A helical minibinder against a predicted thioesterase

The starting design was a minibinder of 94 residues that lay with its first two helices against a predicted thioesterase from Eubacteriales. All structures were computed rather than measured, and the effect of each sequence change was inferred from how a prediction model rated the interface.

The target, possibly one domain of the full protein, had this sequence: MKYQVFKREINYYETDKMQVVHHSNYIRYLEECRMDFMRQIGFDYAKMEQSGIMVPVLSVSCNYKNPARFGETICIVPKVERMHGVKYEMSYRIYSEDFSVLHNEAASSHCFVDLDFKPIRLKKEYPELYNRMTELVGVELYDVSSGV

The binder began as follows: GLLEAVLEFLEQADEALSEGDAEEAYAYLDILSDPDGNNEFAMLVEALRRDPSSESGRRFRRILRRMKRRYDRRRPRYANSPRLREAFERLFAQ

Folding the sequences together gives this model.
């Protein structure tokens, strides 16, 4: 797989009076990265929802390392840590554009439910999505050392 | 409703146990019993426990008893699945 690292610019309204990203917005950046990741692996969230698959967040955590500021561009590198079927777990690292500064280390967990919030047996009902996610467990999607 | 969704999570956990899929069974049970989670599913499980005489509460208990019998009969299949055991015990300790 050729994964293209998610990049986005920090907007003014995402920062406090010192132009530093408010800690709560990092959670939104993780979501943007996750949606882009799922699109790149062939499972766009909009198409999934049209098919009756919802992916609610069960948990999220962030470790704030170095603040990002208005006008900077960040890169977010995701990793599938575990795929249990109805549940999966991801980790993320948020870097400066040149990868020289680590801004955030994060994790999240998610489940697959239908429009009535009933669990979807992904392995049986959507084996292509299940297999794709399983193939990516533990895969390093970007080699920071080689990006030099 | 949301209570029906919880019951379906339990049914799917029991089915995964019957198929010997410890990882999938763990996932369903963990969602319902996560001690650090404030997720709505865990709160709904507690609501079912507190109303055992309702139709949903009776079904909840029936599924739990069936799952426990199956889990106990098949314990050797899950010897290397401590996460499943812990999630199962959390669900049944309450």

On the binder's first helix, L2, A5, E8 and F9 rested along a target loop carrying V113, F117, K118 and P119. On its second helix, E23, Y26 and A27 met the target's H84, while Y28 and I31 covered the target's V86, P119, L58 and K87. Salt bridges ran from the binder's E15, E19 and E24 to R121, from its D21 to K123, and from its D30 to K87. This design was the first baseline, the best so far, on which candidates were built and against which they were judged.

The first candidate changed Q to W at position 12, E to T at position 23 and R to H at position 83, and was predicted to bind much more weakly. It had no reliable pose. A bulky ring beside the target's R121 may have fitted poorly, but the lost glutamate at H84 or arginine near E89 could also have mattered.

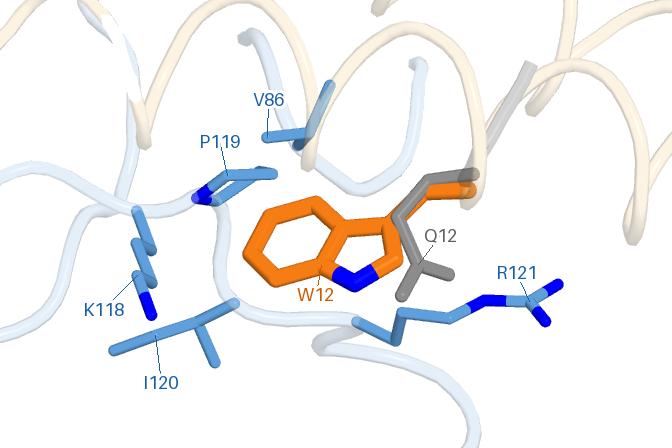
Q to W at position 12, overlaid on the earlier pose near target P119 and R121, with the old side chain gray, the new one orange and target residues blue. Throughout, dashed lines are the polar contacts of just the one model drawn; the discussion ignores those that don't recur across predictions.

Weaker binding was predicted for A to N at position 5 with E to Q at positions 15 and 24. The placement was uncertain. The binder's alanine had sat against target F117 and K118, and both glutamates had paired with R121. Glutamine keeps their shape without their charge, which plausibly reduced the attraction.

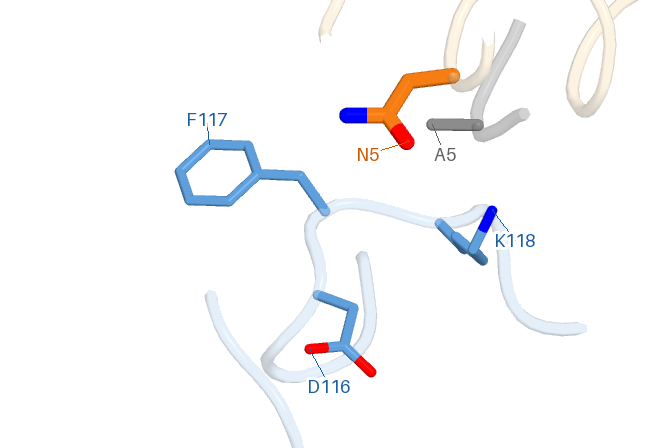
A to N at position 5, with target D116, F117 and K118.

L to F at position 2, E to Y at position 15 and D to E at position 21 were together predicted to be tolerated, with little change. The phenylalanine lay on target F117 as the leucine had. The other two substitutions gave up salt bridges to target R121 and K123, so those pairings seemed dispensable here. The baseline was kept.

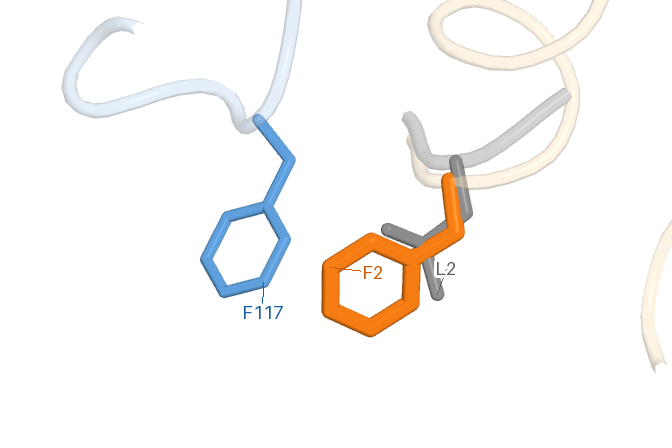
L to F at position 2, with target F117.

The next candidate, with A to G at position 5, A to S at position 16 and D to E at position 30, was predicted to bind more weakly. Glycine only grazed the target's F117, and serine scarcely reached R121. The longer acid at position 30 paired with target R82 as well as K87, but approached the negative E89. Lost packing or charge repulsion may have outweighed the extra bridge.

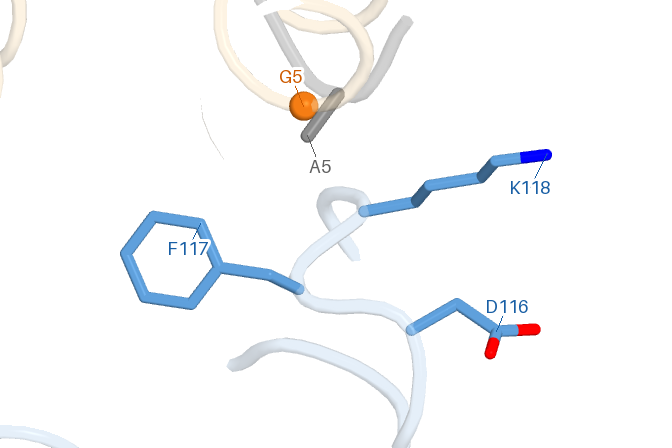
A to G at position 5, with target D116, F117 and K118.

Combining Q to S at position 12 with E to D at positions 23 and 24 was predicted to be damaging. The binder's D24 still paired with target R121, but D23 left H84 for K123, and S12 rested on P119 instead of R121. Keeping the charges was apparently not enough when all three side chains were shortened.

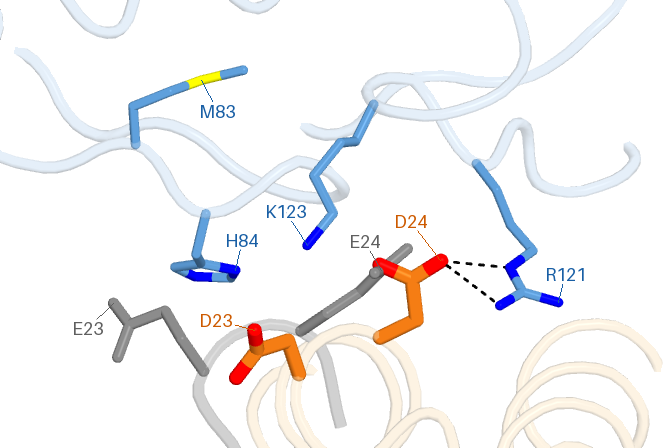
E to D at positions 23 and 24, with target H84, R121 and K123.

With E to R at position 19, E to D at position 23 and D to N at position 30, the binder was predicted to bind far more weakly. No dependable pose emerged. An acid facing target R121 had become positive, and the partner of K87 had become neutral, both probably unfavorable against a basic surface.

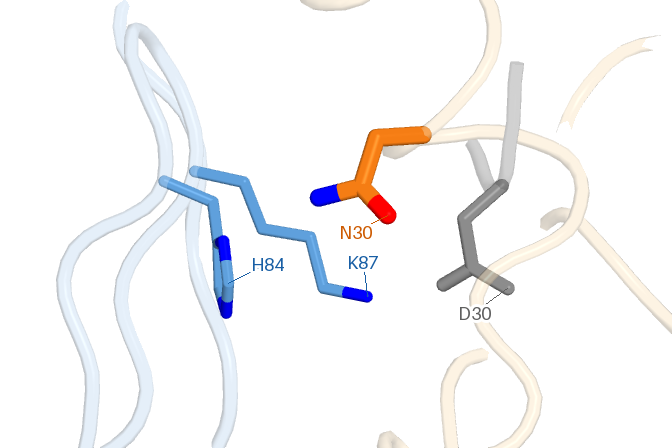
D to N at position 30, with target H84 and K87.

F to K at position 9, D to Y at position 21 and E to Q at position 24 were predicted to be severely damaging. The binder could not be placed with confidence. A charged side chain replaced the ring that had covered the target's nonpolar V113 and P119, while the acids paired with K123 and R121 disappeared. Any of these could have contributed.

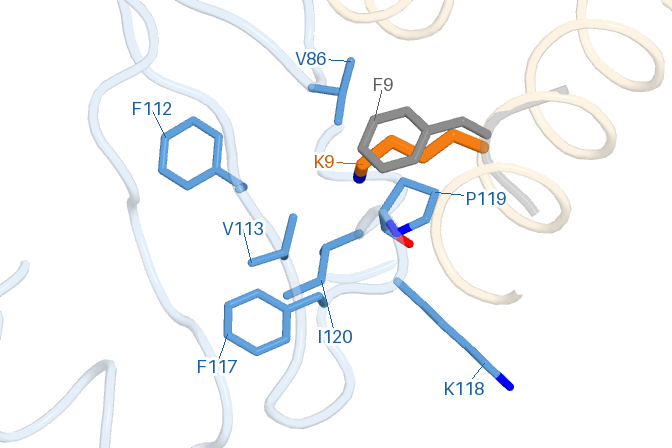
F to K at position 9, overlaid on the earlier pose near target V113, F117 and P119.

A candidate carrying L to Y at position 2, A to M at position 16 and E to Q at position 23 was predicted to bind about as tightly as the baseline, which stayed in place. Tyrosine kept the contact with target F117, and methionine reached R121, perhaps compensating for the glutamine's loss of H84.

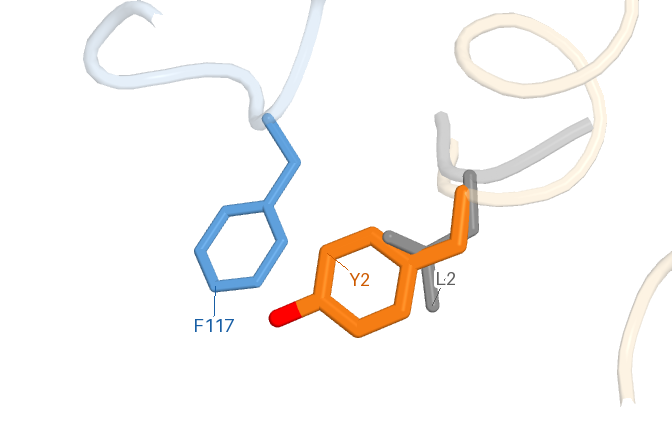
L to Y at position 2, with target F117.

Q to E at position 12, Y to L at position 28 and N to D at position 80 were predicted to be advantageous. The binder's E12 lay against target P119 and R121, bringing negative charge near the arginine. Its L28 covered V86 and P119 with less bulk than tyrosine, while its D80 made no lasting contact. Nearby, the binder's E24 gained a hydrogen bond to the backbone of target V86, and its D21 added a bridge to R121. The group may have let the helices settle closer, and all three substitutions entered the new baseline.

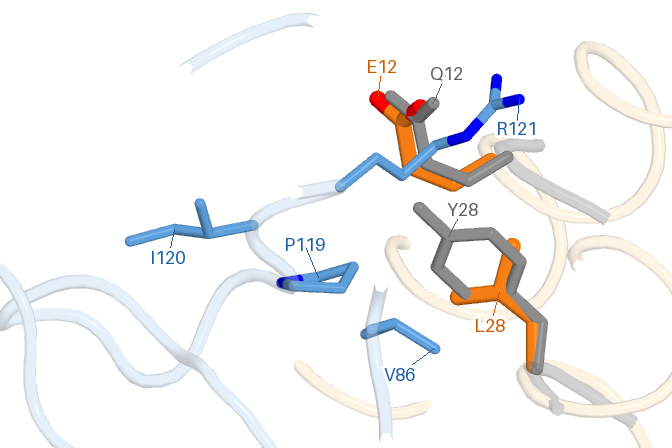
Y to L at position 28 and Q to E at position 12, with target V86, P119 and R121.

Much weaker binding was predicted after D to N at position 21, E to D at position 23 and I to Q at position 31. The pose was unreliable. The binder's D21 had bridged target R121 and K123, which a neutral amide cannot do, and a polar glutamine was probably a poor replacement for isoleucine against target L58.

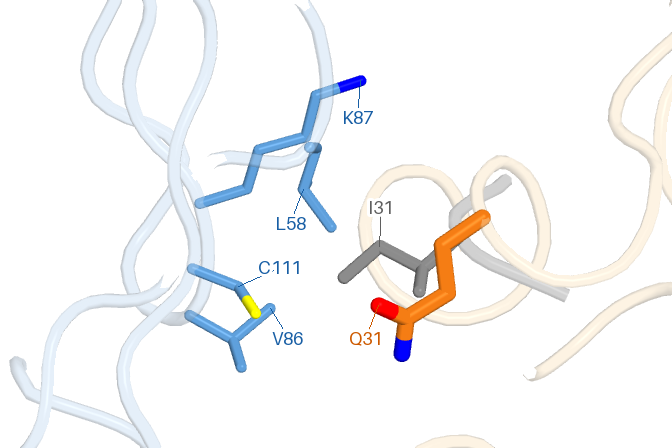
I to Q at position 31, overlaid on the earlier pose near target L58 and K87.

E to R at position 8, E to D at position 19 and L to V at position 28 were predicted to be strongly damaging. The binder's R8 hydrogen bonded to the backbone of target D116, and its D19 kept bridges to R121 and K124. However, the shorter valine no longer reached target P119, and the binder's E24 lost its bond to the V86 backbone, suggesting a poorer fit between the two target loops.

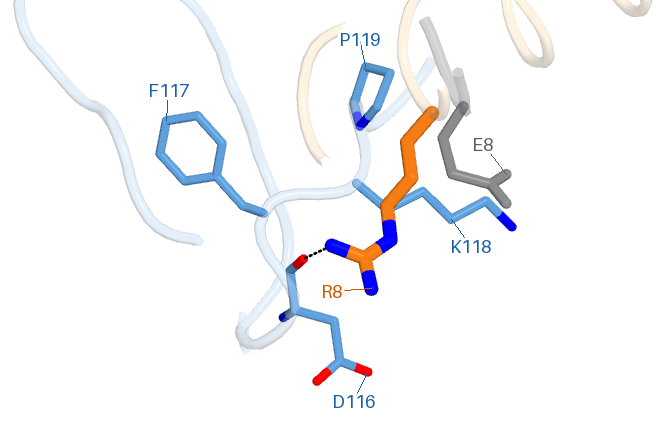
E to R at position 8, with target D116 and K118.

E to S at position 8, F to W at position 9 and E to D at position 24 left predicted binding essentially unchanged, and were not carried forward. Serine still touched target K118. Tryptophan spread over V86, C111 and P119 and hydrogen bonded to the F117 backbone. That may have offset the shorter acid, which held R121 but lost the V86 backbone.

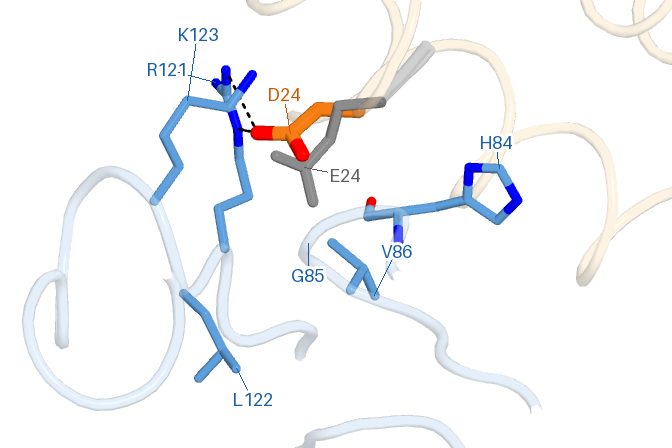
E to D at position 24, with target G85, V86 and R121.

The candidate with E to Y at position 8, A to S at position 16 and L to Y at position 28 was predicted to bind much more weakly. Each new residue kept its predecessor's partners, but the binder's E15 lost target K124, its D21 lost R121, and its E24 lost G85. The restored tyrosine at position 28 may have crowded the site, though it was not tested alone.

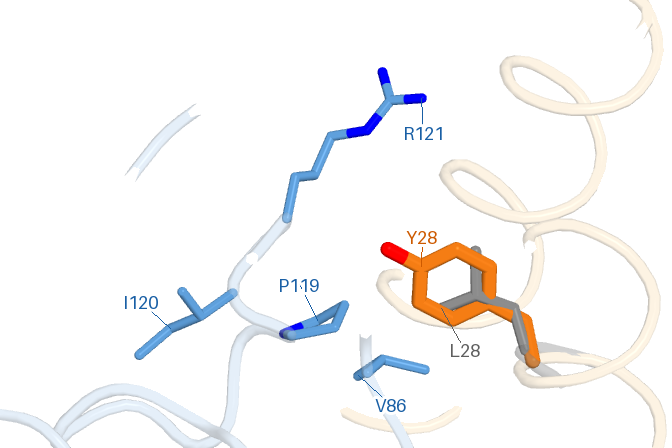
L to Y at position 28, with target V86, P119 and R121.

Tighter binding was predicted for E to P at position 40, M to Q at position 43 and M to A at position 67. These sat in the binder's third and fourth helices, without steady target contact before or after. Elsewhere, the binder's N39 reached target L58, its A5 regained K118 and its E8 regained P119, while its F9 lost V113. Any benefit was presumably indirect, perhaps through the binder's own shape. This became the baseline.

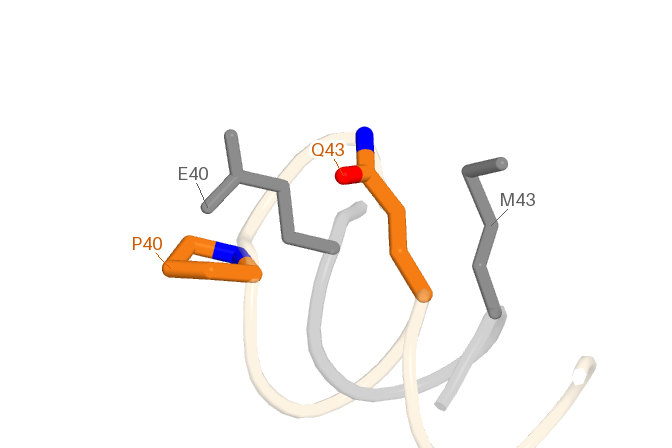
E to P at position 40 and M to Q at position 43, with no target residue close enough to draw.

E to K at position 15, E to S at position 19 and E to Q at position 24 were predicted to weaken binding greatly. All three glutamates had formed salt bridges with target R121, K124 or both. Now lysine and glutamine only brushed the target, and serine had no stable partner, suggesting that this acidic cluster mattered collectively.

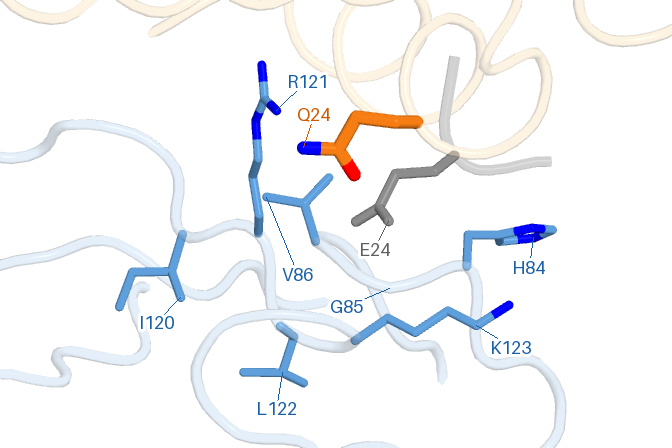
E to Q at position 24, with target V86, I120 and R121.

F to Y at position 9, D to R at position 21 and E to R at position 24 gave a candidate predicted to bind far more weakly. Its position on the target was unresolved. Arginines replaced acids that had held target R121 and K123, so repulsion was a likely cause, and the tyrosine's effect could not be separated.

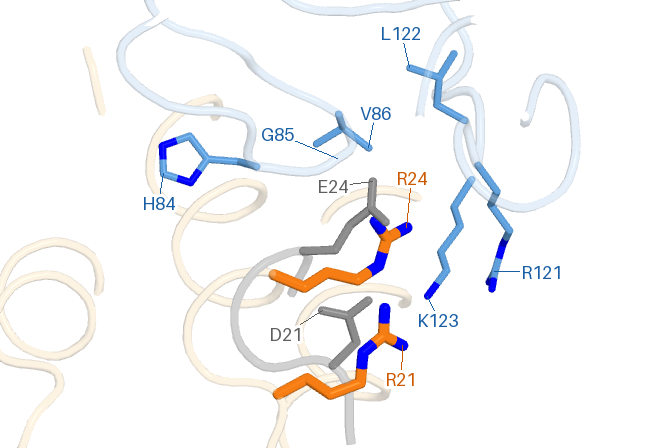
E to R at position 24 and D to R at position 21, with target V86, R121 and K123.

E to R at position 12, E to I at position 15 and E to D at position 23 were predicted to be highly damaging. The binder's R12 put a positive charge beside target R121, where there had been a salt bridge. Isoleucine lost K124, aspartate hardly reached H84, and the binder's D21 lost both its bridges, so the disruption appeared to spread through the charged patch.

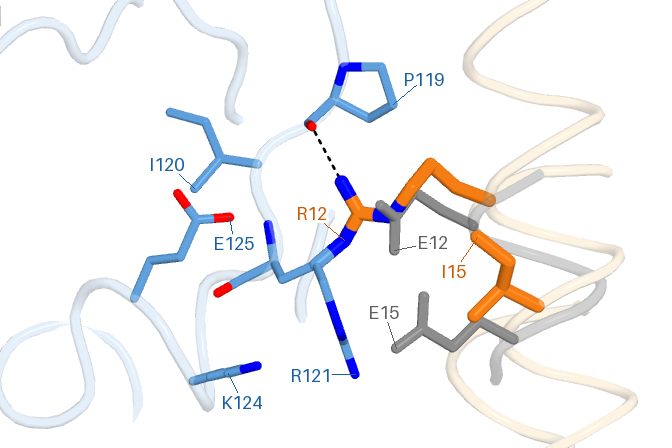
E to R at position 12 and E to I at position 15, with target P119, R121 and K124.

With L to V at position 3, R to L at position 49 and P to D at position 76, the binder was predicted to bind more tightly. None of these positions touched the target consistently, before or after. The binder's F41 gained packing against target L58, but the contacts explained little else. These substitutions were retained.

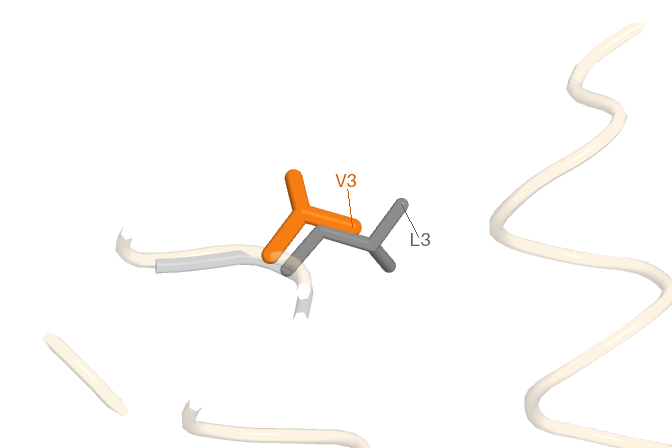
L to V at position 3, with no target residue close enough to draw.

That candidate was the best overall. It combined the substitutions at positions 12, 28 and 80, at 40, 43 and 67, and at 3, 49 and 76. It was predicted to bind much more tightly than the starting design, with a confidently modelled interface.

Its sequence was: GLVEAVLEFLEEADEALSEGDAEEAYALLDILSDPDGNNPFAQLVEALLRDPSSESGRRFRRILRRAKRRYDRRRDRYADSPRLREAFERLFAQ

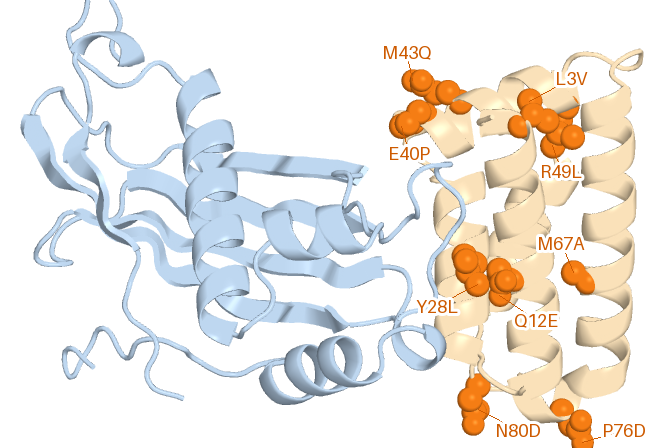
The final complex, with the target pale blue, the binder pale orange and side chains that differ from the start as orange spheres.

Although substitutions always came in groups, the predictions favored a consistent chemistry. The target's R121, K123 and K124 called for acids, supplied by the binder's E12, E15, E19, D21 and E24. Glutamate at position 24 also reached the target's V86 backbone, and every candidate that removed this charge was predicted to bind more weakly. The binder's D30 suited target K87, and its E23 suited H84, though that contact could be spared in one setting.

Beside these charges, the predictions favored fitted nonpolar side chains on the binder: alanine at position 5 against target F117, phenylalanine or possibly tryptophan at 9 over P119, leucine at 28 between V86 and P119, and isoleucine at 31 and phenylalanine at 41 against L58. Positions outside the interface also appeared worth varying. The things to avoid were positive charges facing R121 and its neighboring lysines, the loss of several acids at once, and polar replacements in the nonpolar patch.